# Side-chain replacements in a minibinder against TerB

The site on tellurite resistance protein TerB from Rhodanobacteraceae poses a mixed chemical problem: its helices present aliphatic and aromatic side chains right beside serine, lysine and arginine. A binder has to cover the greasy parts while leaving the polar groups either a partner or access to water. The structures and effects described here are all computed, with no assay behind any of them.

Target sequence: MTIQPKSYIEIAWNAIKVFSNDGTVDESELNFLLGLALRDQIIDADEKRVLAGIFERAEADSRLSATVRERIQEARRRHQIGQ

Starting 94-residue minibinder: MSKRELLEIVKILREFAKDFLREIPPNDKIGKKIARHVRRHIRKFERAINKGNFKRAKRLAKILRIQVQHIEDAQGLDYSFVTYYLKLVEERIN

Structure prediction before any mutation:
């Protein structure tokens, strides 16, 4: 297996692309970003920092669906993000 | 905010993008993609300003601020000197 770029950089790049349409995120986009973080089955501190920022910016937008907001809250609890 | 003030913010954003690109290691393909993506949105922002489309300029300022904030998180750095001006655009165009 080749040495990959740090996974938090890949998460950040994909977040930049996702948020570039209208500044928010839908459920499939959230699941995709979380999937990148869980590729190694453990979310490390750098990934948590990047994900915390993603969640904060998503939650700041009033257009975020209740379903996606709930998924973010579950991910925060399950993976200890934003504590 | 006047068009002149907005174009000064464009200059600040361009300098940020140049500095960011300069600091990317030559073999960092993801960093280069980020830089190119940011520069494309700066160009869209400038075009919206020049056309007087201030609703679009406001939306692009929000998008750019979010892009810079993701970069801050990835690098563990503080780019408040850029995000400050983007927040001013978001707040003062309406």
């Amino acid at each position: 297996m080749t040495i990959q770029p740090k996974s938090y950089i890949e998460i950040a790049w994909n977040a930049i692309k996702v948020f570039s349409n209208d500044g928010t995120v839908d459920e499939s986009e959230l699941n995709f970003l979380l999937g990148l973080a869980l590729r190694d089955q453990i979310i490390d501190a750098d990934e948590k920092r990047v994900l915390a920022g993603i969640f904060e910016r998503a939650e700041a937008d009033s257009r975020l669906s209740a379903t996606v907001r709930e998924r973010i809250q579950e991910a925060r609890r399950r993976h200890q993000i934003g504590q | 905010m006047s068009k002149r003030e907005l174009l000064e913010i464009v200059k600040i954003l361009r300098e940020f993008a140049k500095d960011f690109l300069r600091e990317i290691p030559p073999n960092d393909k993801i960093g280069k993609k980020i830089a190119r993506h940011v520069r494309r949105h700066i160009r869209k922002f400038e075009r919206a300003i020049n056309k007087g489309n201030f609703k679009r300029a406001k939306r692009l300022a929000k998008i750019l601020r979010i892009q810079v904030q993701h970069i801050e998180d990835a690098q563990g750095l503080d780019y408040s000197f850029v995000t400050y001006y983007l927040k001013l655009v978001e707040e003062r165009i309406n």

The binder's helix 2 lies along target Ile9, Trp13, Ile16 and Ser20, while its helix 3 reaches target Ile16, Phe19, Ile54 and Arg57. Replacements are always in the binder, and each design is compared with the baseline, the best design up to that point.

## Ile30Ala and His70Phe

From what the model says, this pair likely diminishes binding greatly. Ile30 in helix 2 rests against target Ile9 and Trp13, and the short alanine loses both. Phe70 in helix 3 keeps histidine's hydrophobic neighbours but gives up its hydrogen bond to target Arg57. Binder His37 also loses its hydrogen bond to target Ser20. Either replacement could be responsible, and neither is kept.

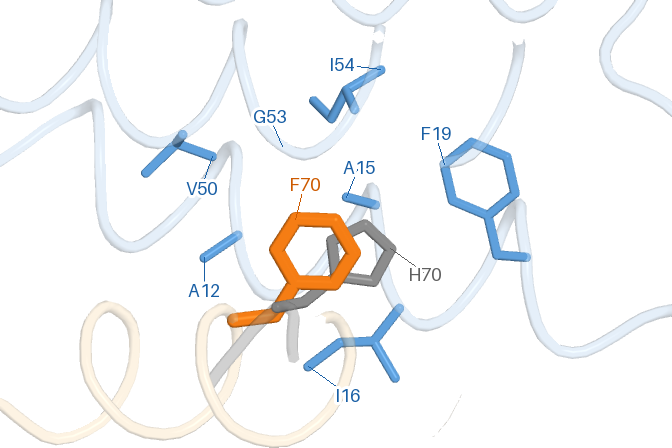
His70Phe near target Ala15, Ile16, Phe19 and Ile54, with the old side chain gray, the new one orange and target residues blue. Here and below, any dashes link polar atoms that lie close in one sampled model; the description keeps to bonds found in a majority of the models.

## Ile30Arg

Per the model, binding after Ile30Arg moves sharply downward. The binder can no longer be placed reliably. A long, charged side chain is plausibly a poor substitute for isoleucine against target Ile9 and Trp13, so Ile30 stays.

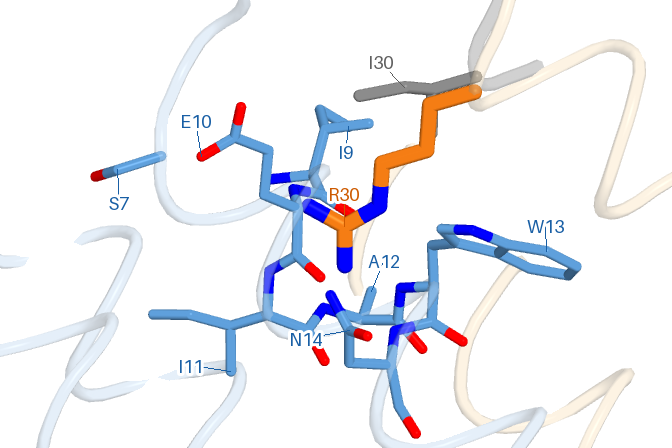
Ile30Arg laid onto the earlier design's pose, near target Ile9, Glu10 and Trp13.

## His70Leu

His70Leu is expected to improve binding. Leucine keeps the contacts with target Ala15, Ile16 and Ile54 while letting go of Phe19 and Arg57. Target Arg57 now hydrogen-bonds to binder Gln69, though it loses its salt bridge with binder Asp73. The likely gain is that leucine fills a greasy patch without burying histidine's polar nitrogens. This becomes the baseline.

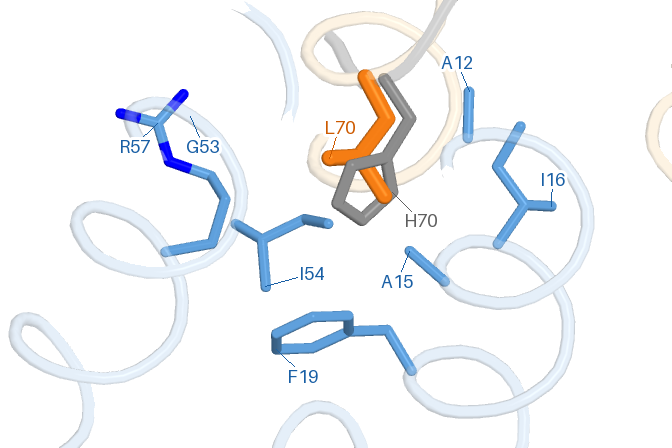
His70Leu among target Ala15, Ile16, Phe19, Ile54 and Arg57.

## Ile34Tyr

With Ile34Tyr, binding is expected to fall far below the baseline. Ile34 in helix 2 sits against target Trp13 and Ile16, and with tyrosine the model finds no dependable arrangement. The ring is probably too bulky for that space. Ile34 stays.

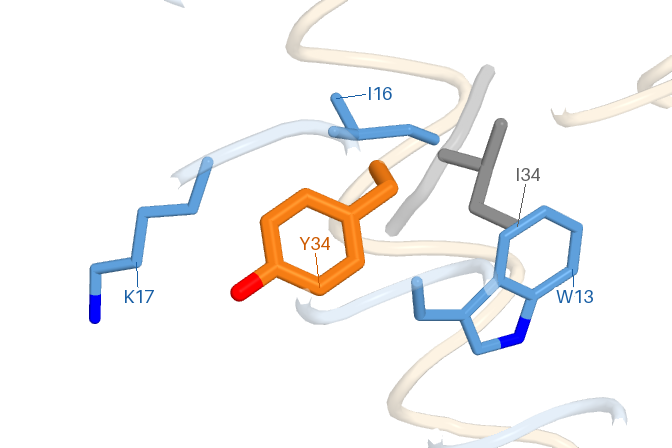
Ile34Tyr beside target Trp13, Ile16 and Lys17.

## Ile30Val and Asp73Glu

The model suggests that these replacements greatly diminish binding. Val30 still reaches target Ile9, Glu10 and Trp13. Glu73 in helix 3 keeps the backbone hydrogen bond to target Arg49 and adds a salt bridge to Arg57, but binder Ala74 loses its backbone bond to Arg49 and binder Ile66 leaves target Gly23. These modest shifts hardly explain so large a drop. The pair is discarded.

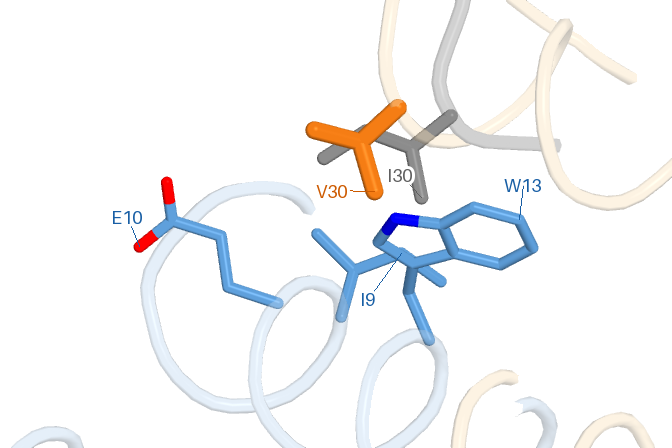
Ile30Val against target Ile9, Glu10 and Trp13.

## Asp73Glu

After Asp73Glu alone, predicted binding moves steeply downward. The salt bridge to target Arg57 forms again, while binder Lys62 loses its bridge to target Asp61 and binder Ile66 again leaves target Gly23. The longer acid may gain its ion pair by pulling helix 3 slightly out of place. It could account for the previous drop without Val30, and Asp73 stays.

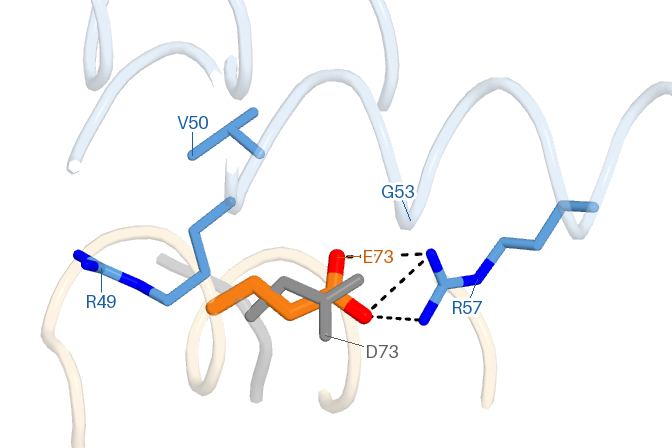
Asp73Glu near target Arg49, Val50 and Arg57.

## Ile30Ala and Ile63Met

This pair is expected to weaken binding severely. No trustworthy complex emerges. Alanine removes most of the side chain covering target Ile9 and Trp13, and methionine puts a longer, floppier one where helix 3 meets target Ser20. Both designs with Ala30 fare badly, but neither isolates it. The baseline is unchanged.

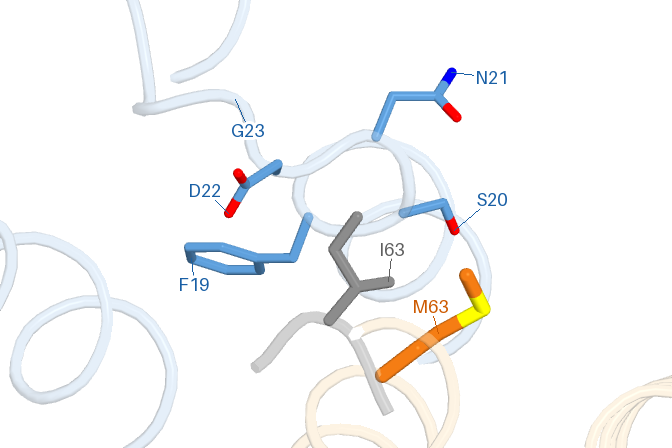
Ile63Met near target Phe19, Ser20 and Gly23.

## His41Phe

With His41Phe, binding is expected to increase over the baseline. His41 in helix 2 only grazes target Ser20, whereas phenylalanine settles against it. A slightly larger, nonpolar ring probably closes this edge of the interface better. Phe41 joins Leu70 in the baseline.

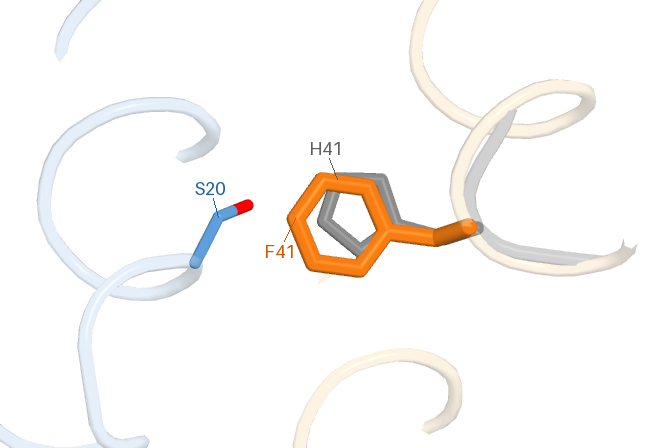
His41Phe beside target Ser20.

## Ile30Val and Phe41Leu

From what the model says, this pair likely costs a great deal of binding. The binder's position becomes uncertain. Both side chains shrink, one against target Pro5, Ile9, Glu10 and Trp13 and the other against target Ser20, which may loosen helix 2 at two points. Neither is kept.

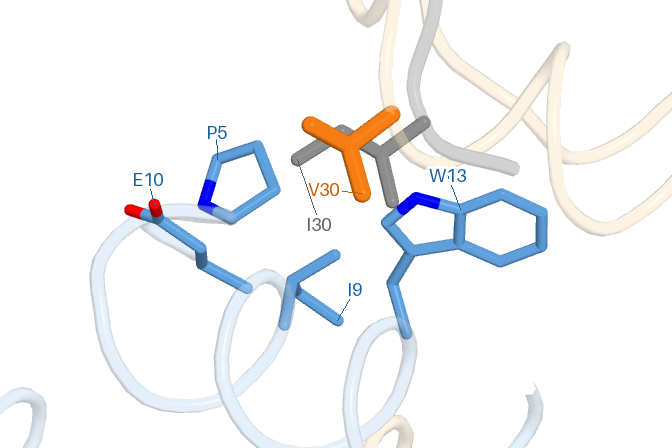
Ile30Val near target Pro5, Ile9, Glu10 and Trp13.

## Gln67Asp and Gln69His

Per the model, binding after these helix 3 replacements moves downward. Asp67 still touches target Ile16 but loses glutamine's hydrogen bond to target Ser20, while His69 preserves the bond to target Arg57. Binder Ala74 also loses its backbone bond to target Arg49. A shorter, charged residue beside Ile16 is the likelier culprit, though it is not tested alone. Both glutamines stay.

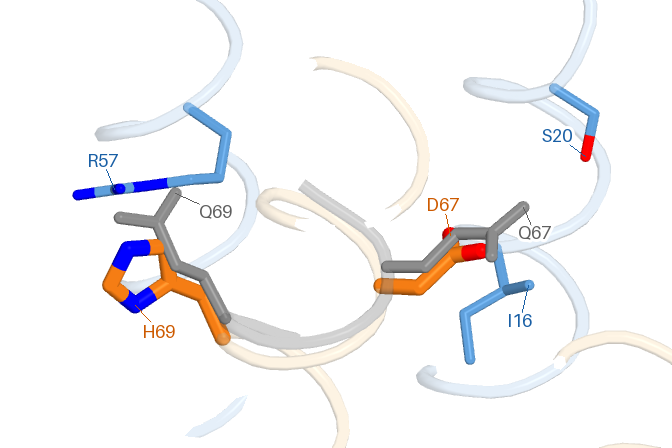
Gln67Asp and Gln69His with target Ile16, Ser20 and Arg57.

## Arg14Lys and Lys18Asn

These replacements are expected to leave binding about as it is. Both lie in helix 1 and make no lasting contact with the target before or after, which fits the lack of effect. They are not carried forward.

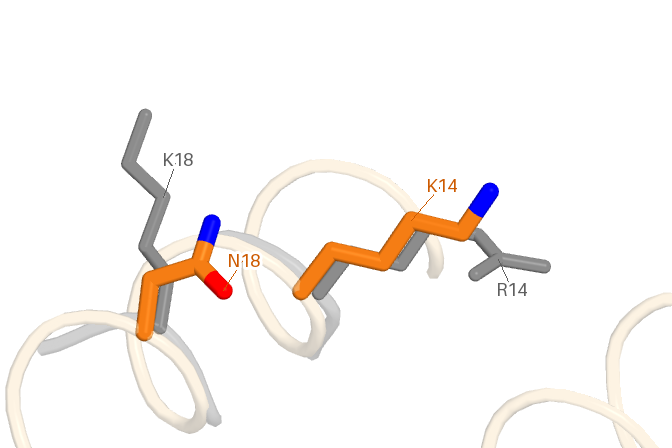
Arg14Lys and Lys18Asn, with no target residue close enough to be drawn.

## Phe41Leu and Ile63Val

With this pair, binding is expected to decrease drastically. Phe41 and Ile63 both lean on target Ser20, from different helices, and with both trimmed the model cannot settle on a complex. Too little side chain may remain to enclose the serine. The baseline stands.

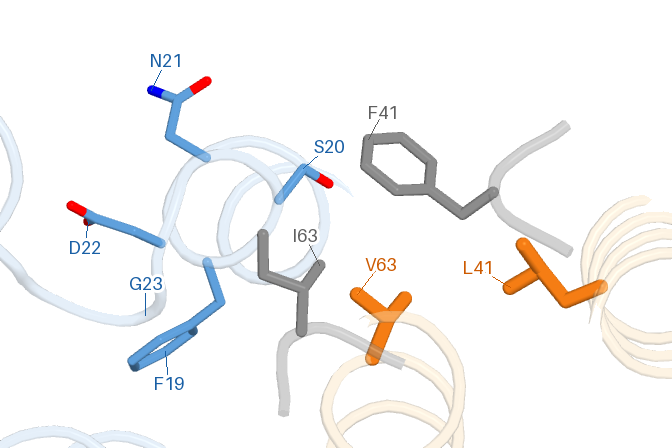
Ile63Val and Phe41Leu near target Phe19, Ser20 and Gly23.

## Ile30Asn and Gln69Met

The model indicates that this pair likely diminishes binding by a wide margin. Polar Asn30 merely brushes target Trp13 and abandons the rest of isoleucine's patch. Met69 lies against target Arg57 but cannot reproduce glutamine's hydrogen bond. Binder Lys33 and His37 also leave target Trp13, which binder Phe20 now touches, suggesting that helix 2 has slipped. Both replacements are dropped.

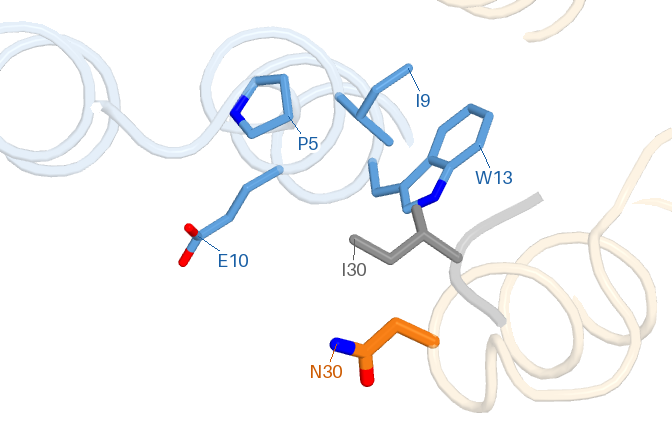
Ile30Asn near target Pro5, Ile9, Glu10 and Trp13.

## Phe41Asp and Leu70Glu

Modelled binding after these replacements moves far downward. No reliable placement is found. Each swaps a hydrophobic contact for a carboxylate, and Glu70 would face target Ala15, Ile16 and Ile54, which cannot repay the cost of stripping water from a charge. The two effects cannot be separated, and neither replacement is kept.

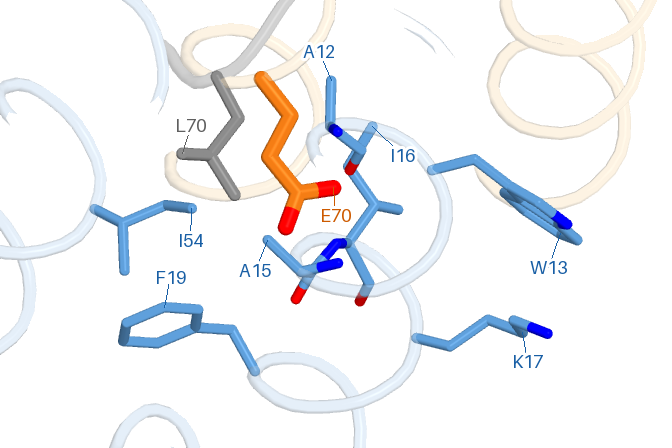
Leu70Glu laid onto the earlier design's pose, near target Ala15, Ile16 and Ile54.

## Ile66His and Leu70Ile

This pair is expected to weaken binding. His66 in helix 3 keeps target Phe19 and Arg57 but loses Gly23. Ile70 trades target Ile54 for Ala12 and Arg57. Binder Arg59 gains a salt bridge to target Asp22 as binder Lys62 loses its bridge to target Asp61. A more polar residue at 66 or altered branching at 70 could each spoil the fit, so the baseline stays.

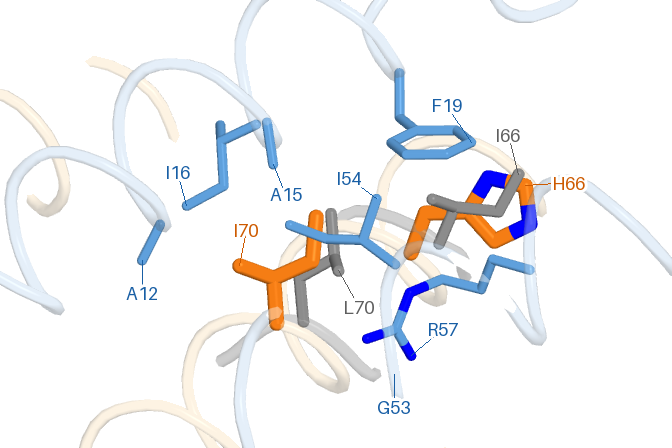
Leu70Ile and Ile66His among target Ala12, Ile16, Phe19, Ile54 and Arg57.

## Pro25Ser

With Pro25Ser, binding is expected to stay roughly level with the baseline. Neither residue holds a contact with the target from this loop, and the proline's rigidity seems dispensable. It is not carried forward.

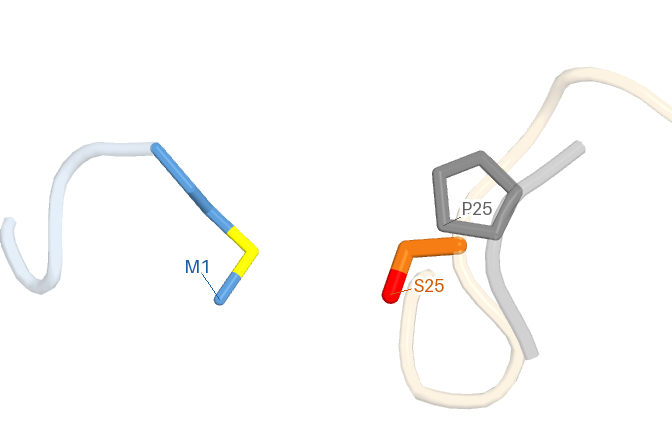
Pro25Ser with target Met1.

## Ile30Tyr and Asp73Ser

From what the model says, this pair likely has little effect on binding. Tyr30 loses target Pro5 but still covers Ile9 and Trp13, and adds a hydrogen bond to Glu10. Ser73 keeps the backbone bond to target Arg49 without the Arg57 salt bridge that Asp73 shows in this baseline. Both may be tolerated, or a gain may offset a loss. The baseline is retained.

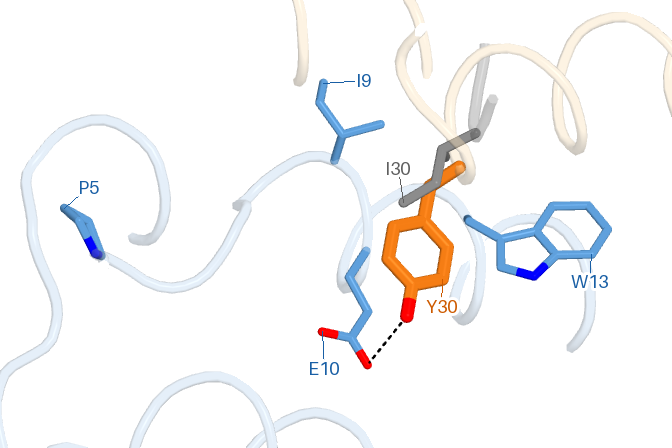
Ile30Tyr against target Pro5, Ile9, Glu10 and Trp13.

## Phe41Leu and Ile66Leu

Per the model, binding after this pair moves strongly downward. The whole binder shifts: Leu41 leaves target Ser20, Leu66 exchanges target Phe19 and Gly23 for Glu56, and binder Ile30 moves from target Ile9 and Trp13 to Lys17. Every design with Leu41 suffers badly, which points to the lost ring, although another replacement always accompanies it. Neither is kept.

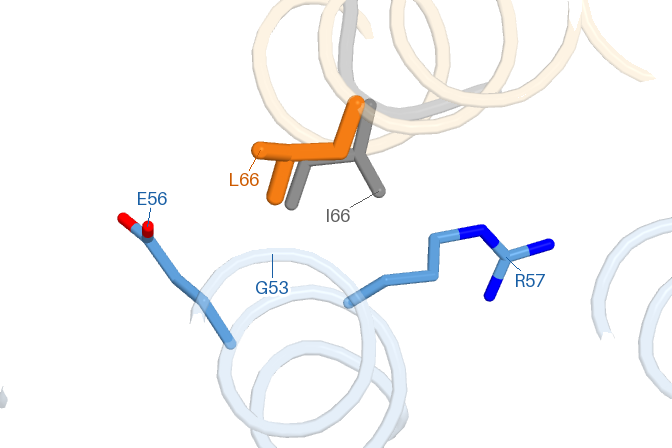
Ile66Leu near target Gly53, Glu56 and Arg57, with the old binder laid onto the new pose.

## Asn27Ser and Gln75Tyr

These replacements are expected to improve binding. Neither original residue has a persistent target contact. Ser27, in a loop, just skims target Ile3, while Tyr75 in helix 3 lies against target Ile9. The ring plausibly extends the hydrophobic interface, though the credit belongs to the pair. Both are carried forward.

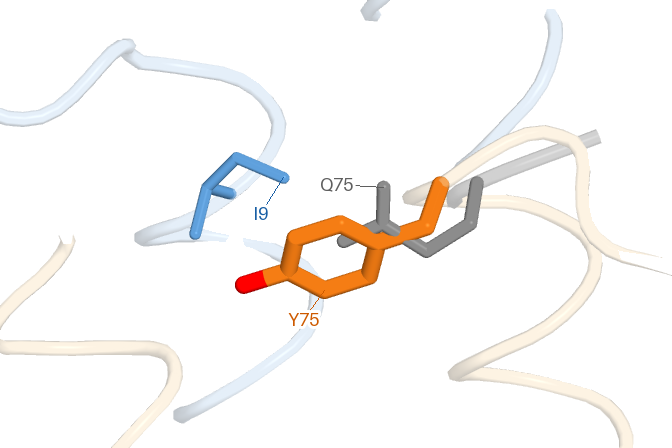
Gln75Tyr beside target Ile9.

## The resulting binder

The best design combines Asn27Ser, His41Phe, His70Leu and Gln75Tyr. Its interface is confidently modelled, and its predicted binding is far better than that of the start.

Final sequence: MSKRELLEIVKILREFAKDFLREIPPSDKIGKKIARHVRRFIRKFERAINKGNFKRAKRLAKILRIQVQLIEDAYGLDYSFVTYYLKLVEERIN

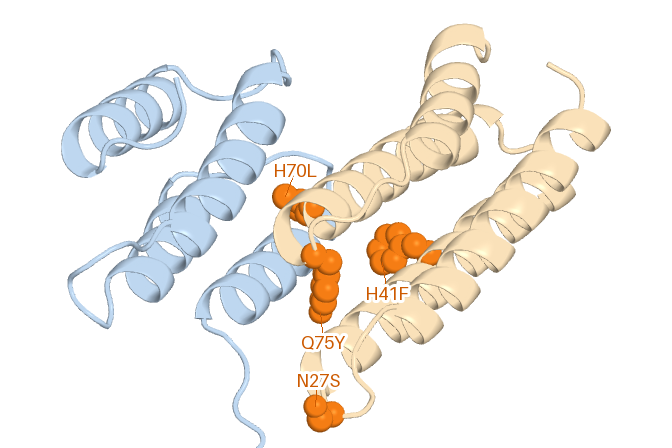
The final complex, with the target pale blue, the binder pale orange and side chains that differ from the start as orange spheres.

## What this target wants

The predictions favor well-fitted hydrophobic cover over target Ile9, Trp13, Ile16 and Ile54. That means leucine at binder position 70, isoleucine rather than tyrosine at 34, and a substantial, largely nonpolar side chain at 30, where isoleucine works and tyrosine appears tolerated alongside Ser73. Tyr75, introduced with Ser27, extends the cover at target Ile9.

Around target Ser20 and Phe19, they favor binder Phe41, Ile63 and Ile66, with His37 and Gln67 supplying hydrogen bonds to the serine. Binder Gln69 partners target Arg57, and the backbone at binder positions 73 and 74 holds target Arg49.

The predictions argue against arginine at binder position 30 and glutamate at 73, despite the latter's salt bridge. With less certainty, since these come in pairs, they also disfavor small residues at 30, leucine at 41, and acids at 41, 67 or 70.